The target was the bacterial UPF0434 protein GM160_07700.

Target sequence: MDKKLLDILVCPVTKGPLIYDKSNDELISLSAHLAYPVRDGIPVMLEDEARRLEDEEYQAWRKKHPATTDTRGDAGA

Starting antibody Fv, numbered sequentially along each chain: VH: QITLKESGPTLVKPTQTLTLTCTFSGFLLNKGGLDMSWIRQPPGKALEWLASINENDIKFYNPSLKSRLTVTKDTSKNQVVLTMTNMDPVDTATYYCARMTNRGFDYWGQGTLVTVSS VL: DIQMTQSPSSLSTSVGDRVTITCRASQDIRSALAWYQQKPGKAPKLLIYDASKLQSGVASRFSGSGSGTDFTFTISSLQPEDVATYFCQQYLNFPYTFGQGTKLEIK

The two are predicted to dock like this:
Amino acid sequence: MDKKLLDILVCPVTKGPLIYDKSNDELISLSAHLAYPVRDGIPVMLEDEARRLEDEEYQAWRKKHPATTDTRGDAGA
Amino acid sequence: QITLKESGPTLVKPTQTLTLTCTFSGFLLNKGGLDMSWIRQPPGKALEWLASINENDIKFYNPSLKSRLTVTKDTSKNQVVLTMTNMDPVDTATYYCARMTNRGFDYWGQGTLVTVSS
Amino acid sequence: DIQMTQSPSSLSTSVGDRVTITCRASQDIRSALAWYQQKPGKAPKLLIYDASKLQSGVASRFSGSGSGTDFTFTISSLQPEDVATYFCQQYLNFPYTFGQGTKLEIK
Repeated sequence: MDKKLLDILVCPVTKGPLIYDKSNDELISLSAHLAYPVRDGIPVMLEDEARRLEDEEYQAWRKKHPATTDTRGDAGA
Repeated sequence: QITLKESGPTLVKPTQTLTLTCTFSGFLLNKGGLDMSWIRQPPGKALEWLASINENDIKFYNPSLKSRLTVTKDTSKNQVVLTMTNMDPVDTATYYCARMTNRGFDYWGQGTLVTVSS
Repeated sequence: DIQMTQSPSSLSTSVGDRVTITCRASQDIRSALAWYQQKPGKAPKLLIYDASKLQSGVASRFSGSGSGTDFTFTISSLQPEDVATYFCQQYLNFPYTFGQGTKLEIK
């Protein structure tokens, strides 16, 4: 995944930031609880193509990325 | 003891706007990992999901009905509100609120029958 | 949208019989499938989640299996109180979608 592309991509549902999951080749939207697929290096940024995150998965991403869960202002923890 | 209860009118006229309130207790929506949903069932027919709202105020709508639906929440009152515009007799159904988790819809309200007739 | 197709649409069988209901998803839904029981005039009741996991307080005669696109719901020994309509539902992708249901009756 191109870092320059990652810098301009936003969640189509929330307009918020995305986390790239290299292991599963997905773009994570924490506030929407969604994972968008990346197919052959191409992000599929469609709501009906996104899978819901499981709660344990969401919580794990949230702990790794506390700043991305508070995109409406400065995040503390 | 988790409970959900739907409230609102049981009879509306065609073209009117339906507003339904789901009042819930025994859990907090702001914890994350769940959404509150509205689901309807016409008499003798399948369930149809309408809308959901999560702890971050992110809303999802059934694409076939999206232009007619609004879902909102008031976390201070433990309420979720559905608004559906331009009601038609085909919209006659039992309307449920339900809680979605990573384990499906584990709690449902009793449902409220809404009849749309002139 | 992911279409959920149930089979059969209705089933009539005897107390003590084994009941099998199938559900097919139009796309891979992994294991994000639930089974519900609905009695007339009542809200649905969750029986099985994650394709095969029994919801708390649900009798052990109910079970589910499958992953991907093909799923099976089983009642090992039908009881009189099991007369109901049964629905599958996927929750991997929005919109959430339900099967049309299977009406189960006793001969």

All structures and outcomes here were computed rather than measured, with each mutation's effect inferred from a predicted interface.

The first variant carried heavy Asn54Asp in CDR-H2, where the asparagine had hydrogen-bonded to the backbone of target Ser31. It was predicted to bind far more loosely than the starting design. No reliable pose emerged, so the reason could only be inferred. Asparagine can donate a hydrogen bond to a backbone carbonyl, whereas aspartate, though nearly the same shape, cannot.

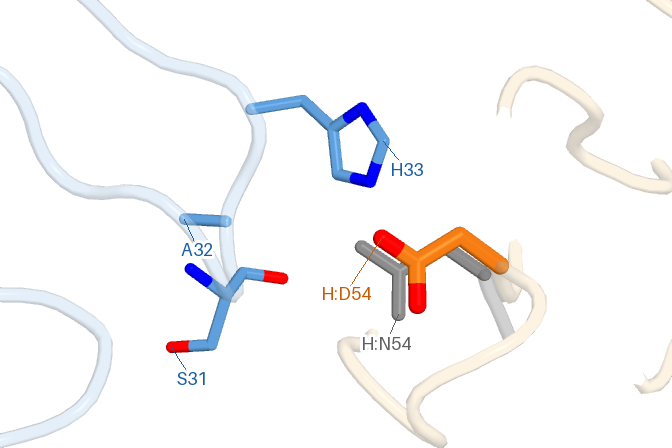
Heavy Asn54Asp near target Ser31, Ala32 and His33, with the old side chain in gray, the new one in orange and target residues in blue. Only one of the repeated predictions is pictured each time, with dashes for its possible hydrogen bonds; the description keeps to bonds found in a majority of the models.

Heavy Glu55Arg changed the next residue, which had lain against target His33 and hydrogen-bonded to it. After this mutation, predicted affinity was much lower, and the antibody could not be placed with confidence. Reversing the charge probably deprived the histidine of a hydrogen-bond acceptor.

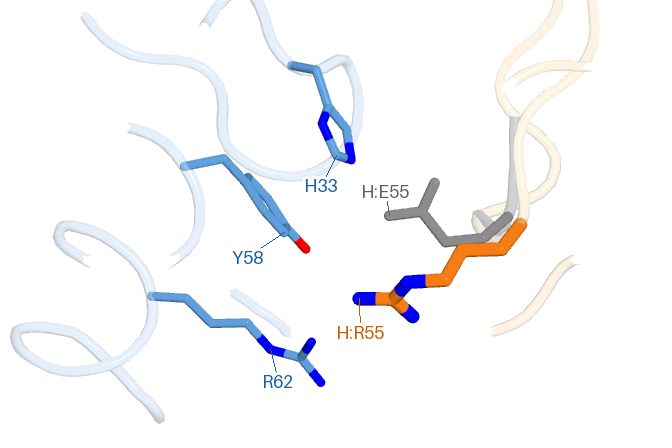
Heavy Glu55Arg with target His33, Tyr58 and Arg62.

Light Tyr91Trp enlarged a CDR-L3 residue whose backbone had hydrogen-bonded to target Arg52. The mutation appeared highly detrimental to modelled binding and left the pose uncertain. Although a backbone bond needs no particular side chain, the larger ring may have displaced the loop that presented it.

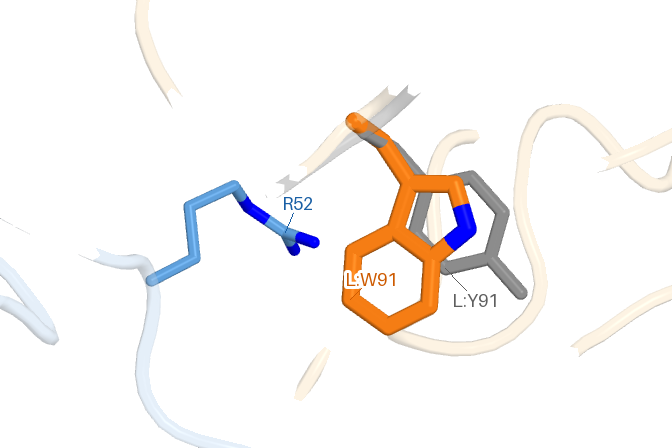
Light Tyr91Trp beside target Arg52.

In the same loop, light Asn93Arg replaced a residue that had hydrogen-bonded to the backbone of target Ala50. Relative to the start, it strengthened the predicted association, and this variant became the working design. The arginine bonded to the backbone of target Glu49. Its longer reach, and a positive charge near target Asp48 and Glu49, plausibly suited this acidic stretch.

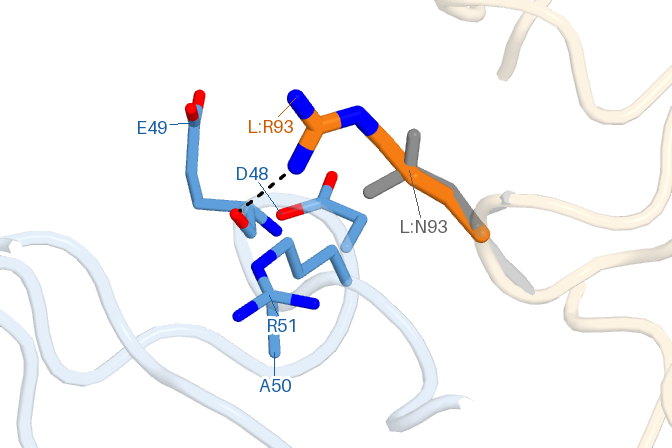
Light Asn93Arg with target Asp48, Glu49, Ala50 and Arg51.

Heavy Asn56Ala shortened a CDR-H2 residue that had rested on target Ser31 and hydrogen-bonded to its backbone. The mutant's computed binding was greatly diminished compared with the working design, and no dependable complex was obtained. A methyl group presumably could replace neither the amide's hydrogen bond nor its close fit.

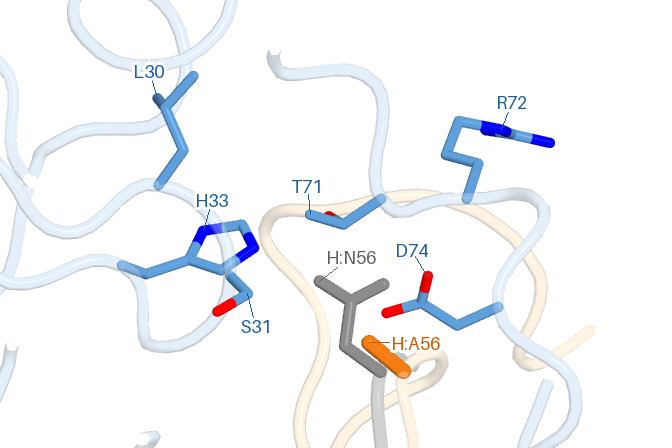
Heavy Asn56Ala with target Leu30, Ser31, His33 and Arg72.

Heavy Lys31Asp reversed the charge of a CDR-H1 residue that had made no consistent contact with the target. The predicted verdict was an impaired binder. The aspartate only grazed target Gln59. Elsewhere, light Arg30 formed a salt bridge with target Glu26, while light Arg93 came near the like-charged target Arg39. These mixed changes did not clearly explain the loss.

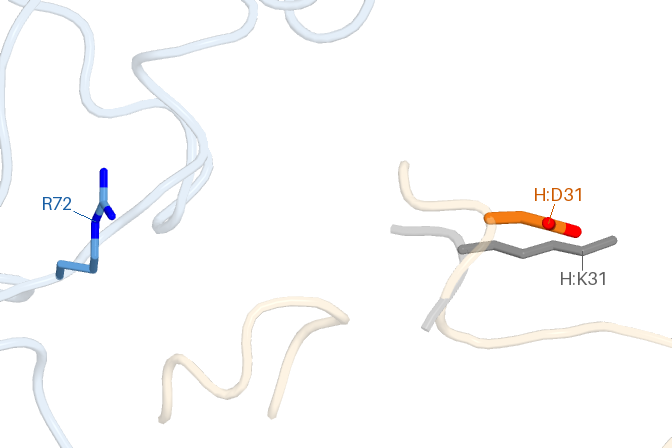
Heavy Lys31Asp shown with target Arg72.

Heavy Gly33Asn added a side chain where CDR-H1 had only brushed target His33 and Asp55. This variant was predicted to bind more tightly than the working design, and the mutation was carried forward alongside light Arg93. The asparagine hydrogen-bonded to target His33 and nestled against both that residue and target Tyr58. Filling this space with a polar group seemed to outweigh a lost contact between heavy Phe60 and target Glu47.

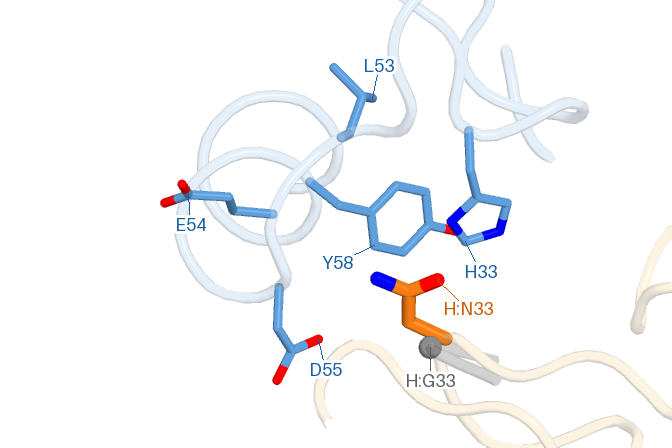
Heavy Gly33Asn with target His33, Asp55 and Tyr58.

Heavy Ile58Thr altered a CDR-H2 residue that had sat against target Thr14, Ser31 and Ala32. Afterward, computed affinity was about the same, and the working design kept isoleucine. Threonine still touched target Thr14 and Ala32 and now hydrogen-bonded to the Ser31 backbone. Heavy Asn33 also gained a bond to target Asp55, and heavy Phe60 regained contact with target Glu47. The added contacts may simply have offset the smaller hydrophobic surface.

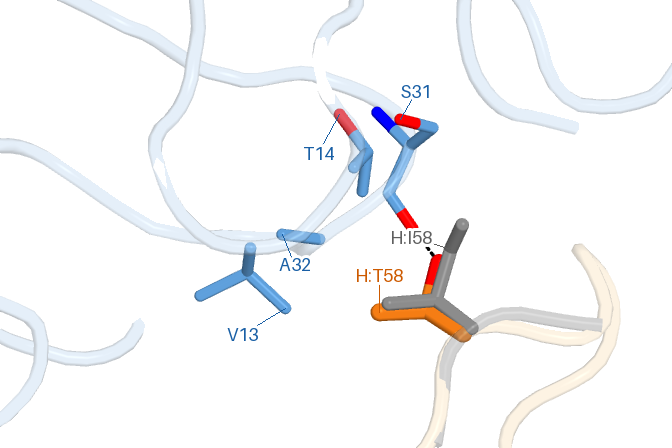
Heavy Ile58Thr with target Val13, Thr14, Ser31 and Ala32.

Light Arg93Ile replaced the arginine, which in the working design now hydrogen-bonded to the backbones of both target Glu49 and Ala50. In the prediction it appeared severely harmful to binding, with no trustworthy pose. Isoleucine has no side-chain donor, which probably left those backbone groups without a partner.

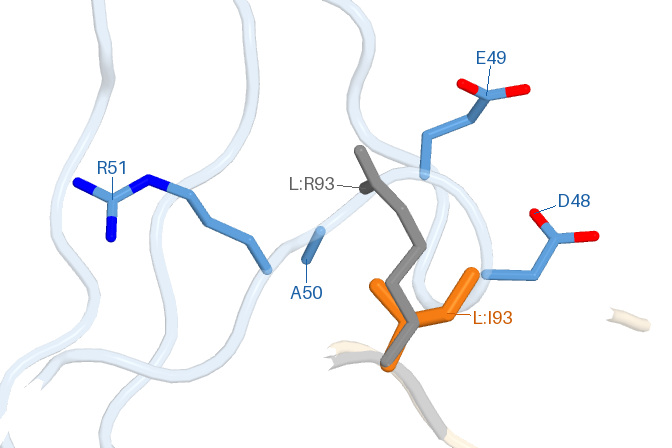
Light Arg93Ile beside target Asp48 through Arg51.

Heavy Glu55Thr put a short, neutral residue in place of the glutamate that had touched and hydrogen-bonded to target His33. Relative to the working design, it greatly weakened the modelled association, and the pose was unresolved. Since threonine and arginine both fared badly, added positive charge could not be the whole explanation. The site likely depended on glutamate's combination of reach and carboxylate.

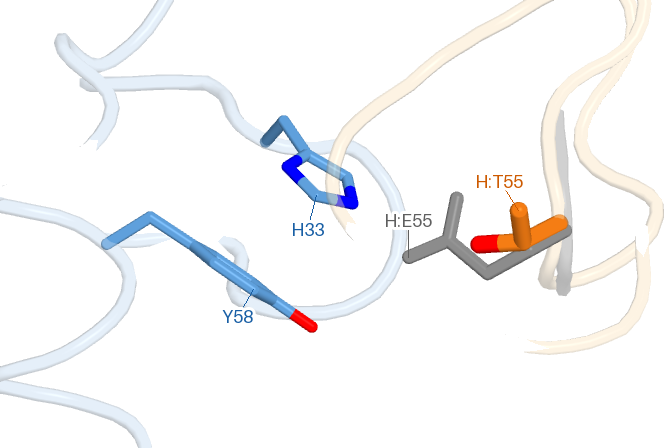
Heavy Glu55Thr with target His33 and Tyr58.

Light Arg93Val placed a small hydrophobic residue where arginine had bonded to the backbone at target Glu49 and Ala50. Predicted binding was sharply diminished in this mutant, which had no well-defined placement. Valine, like isoleucine, is nonpolar and branches close to the backbone, so lost hydrogen bonding, strain in the loop, or both could have been responsible.

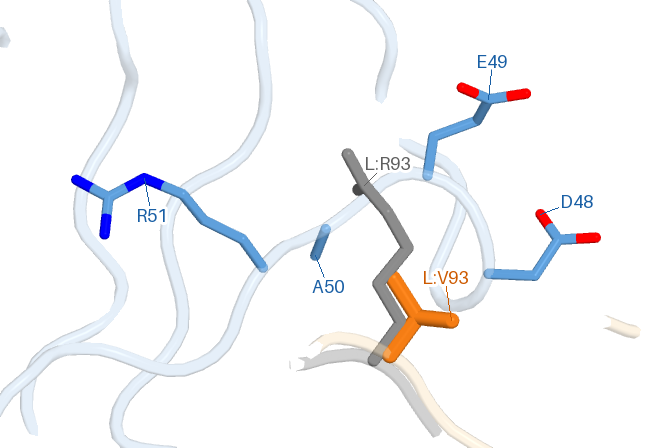
Light Arg93Val beside target Asp48 through Arg51.

Heavy Asn54Leu exchanged the amide that had bonded to the target Ser31 backbone for a hydrocarbon of similar size. The computed verdict was a badly impaired binder, without a reliable structure to inspect. Together with the aspartate result, this suggested that the position needed a hydrogen-bond donor and that matching size was not enough.

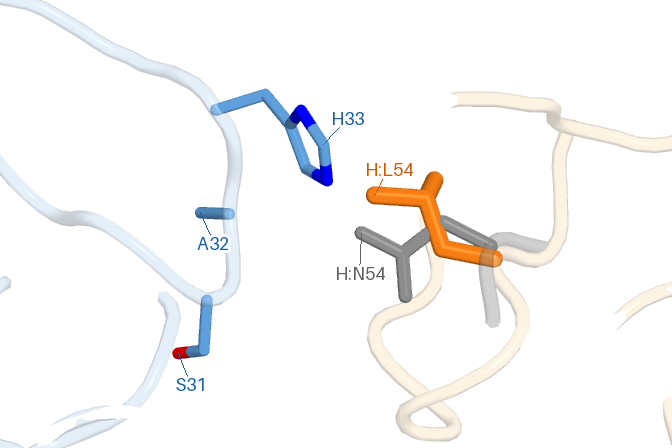
Heavy Asn54Leu with target Ser31, Ala32 and His33.

Light Ala32Arg lengthened a CDR-L1 residue that had no lasting contact with the target. The variant was predicted to be a tighter binder and became the working design. The new arginine lay close to target Arg52, a pairing of like charges that did not explain the gain. The benefit may have been indirect: heavy Asn33 and heavy Asn102, in CDR-H3, both gained hydrogen bonds to target Asp55, although Asn102 lost contact with target Glu54.

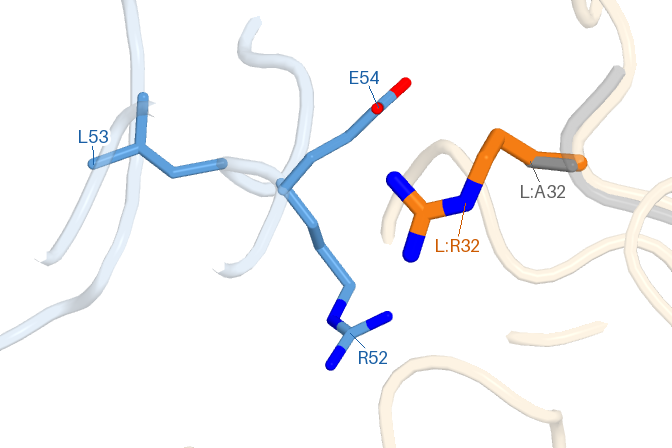
Light Ala32Arg with target Arg52, Leu53 and Glu54.

Light Arg32Ile then removed that positive charge from beside target Arg52. After the mutation, expected affinity was lower than that of the working design. Isoleucine made no persistent contact, and the antibody shifted on the target. This suggested that arginine had helped to maintain a favorable orientation despite the apparent repulsion.

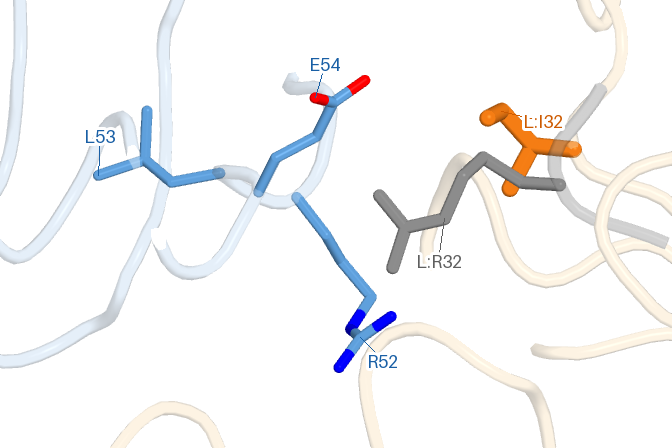
Light Arg32Ile with target Arg52, Leu53 and Glu54.

Light Tyr96Asp replaced a CDR-L3 tyrosine that had leaned on target Arg52 and hydrogen-bonded to it. It appeared largely inconsequential for predicted binding, so tyrosine stayed. Target Arg52 now formed salt bridges with light Asp96 and heavy Asp35, touched heavy Met100, and bonded through its backbone to light Arg32. Meanwhile, target Asp55 lost its packing with heavy Asn33 and its bond to heavy Asn102, and heavy Phe60 parted from target Ala32. Gains around one residue were apparently cancelled by losses elsewhere.

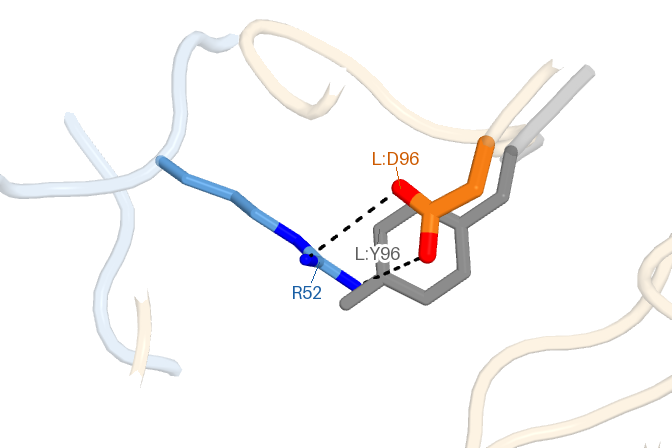
Light Tyr96Asp beside target Arg52.

Heavy Asp35Trp changed a CDR-H1 residue that had made only glancing contact with target Arg52. Compared with the working design, the predicted association was much weaker, and no convincing pose was found. Tryptophan may have crowded the space around that arginine while removing a complementary charge, so even a marginal contact was not free to change.

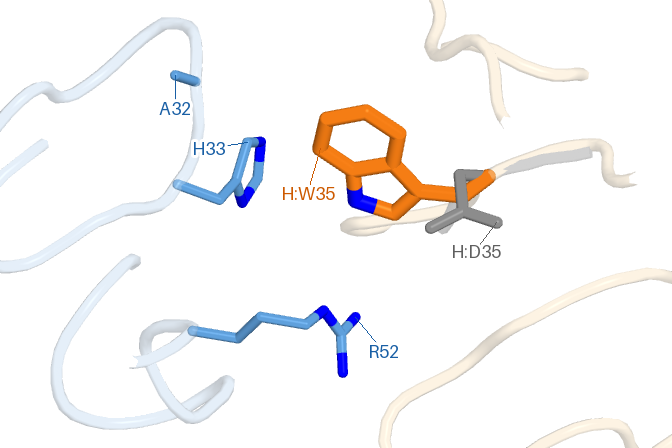
Heavy Asp35Trp with target Ala32, His33 and Arg52.

Light Arg32Tyr substituted an aromatic ring for the arginine near target Arg52. The mutant's modelled binding was greatly diminished, and arginine was retained. Tyrosine hydrogen-bonded to the backbone of target Arg52, but the light Tyr91 backbone lost its bond to that residue, and heavy Asn102 lost its bond to target Asp55. Accommodating the ring probably disturbed interactions worth more than the one it added.

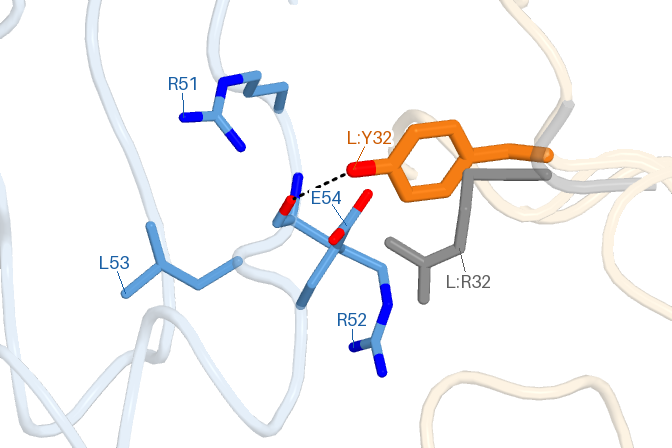
Light Arg32Tyr with target Arg51, Arg52, Leu53 and Glu54.

The best design overall combined heavy Gly33Asn with light Ala32Arg and light Asn93Arg. It had a confidently modelled interface and was predicted to bind far better than the start.

Final sequence: VH: QITLKESGPTLVKPTQTLTLTCTFSGFLLNKGNLDMSWIRQPPGKALEWLASINENDIKFYNPSLKSRLTVTKDTSKNQVVLTMTNMDPVDTATYYCARMTNRGFDYWGQGTLVTVSS VL: DIQMTQSPSSLSTSVGDRVTITCRASQDIRSRLAWYQQKPGKAPKLLIYDASKLQSGVASRFSGSGSGTDFTFTISSLQPEDVATYFCQQYLRFPYTFGQGTKLEIK

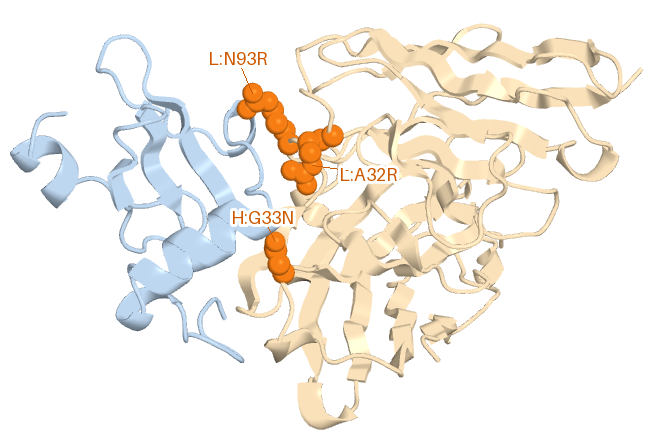
The whole final complex, with the target in pale blue, the antibody in pale orange and side chains that differ from the start as orange spheres.

Taken together, the predictions favored precise polar contacts between the heavy chain and target Ser31, His33 and Asp55. Asparagines at heavy 54 and 56 served the Ser31 backbone, glutamate at heavy 55 and asparagine at heavy 33 engaged His33, and heavy Asn33 and Asn102 bonded to Asp55. Beside this network, heavy Phe60 covered target Val13, Ala32 and Leu34, while heavy 58 accepted either isoleucine or threonine.

On the light chain, the favored design held target Arg52 through the backbones of Tyr91 and Leu92 and the side chains of Phe94 and Tyr96, with aspartate an equivalent choice at 96. Arginine was preferred at light 93, where it reached the target backbone at Glu49, and at light 32, for less evident reasons. The predictions argued against branched hydrophobic residues at light 93, isoleucine or tyrosine in place of light Arg32, tryptophan at light 91 or heavy 35, aspartate at heavy 31, and every replacement tried at heavy 54 to 56.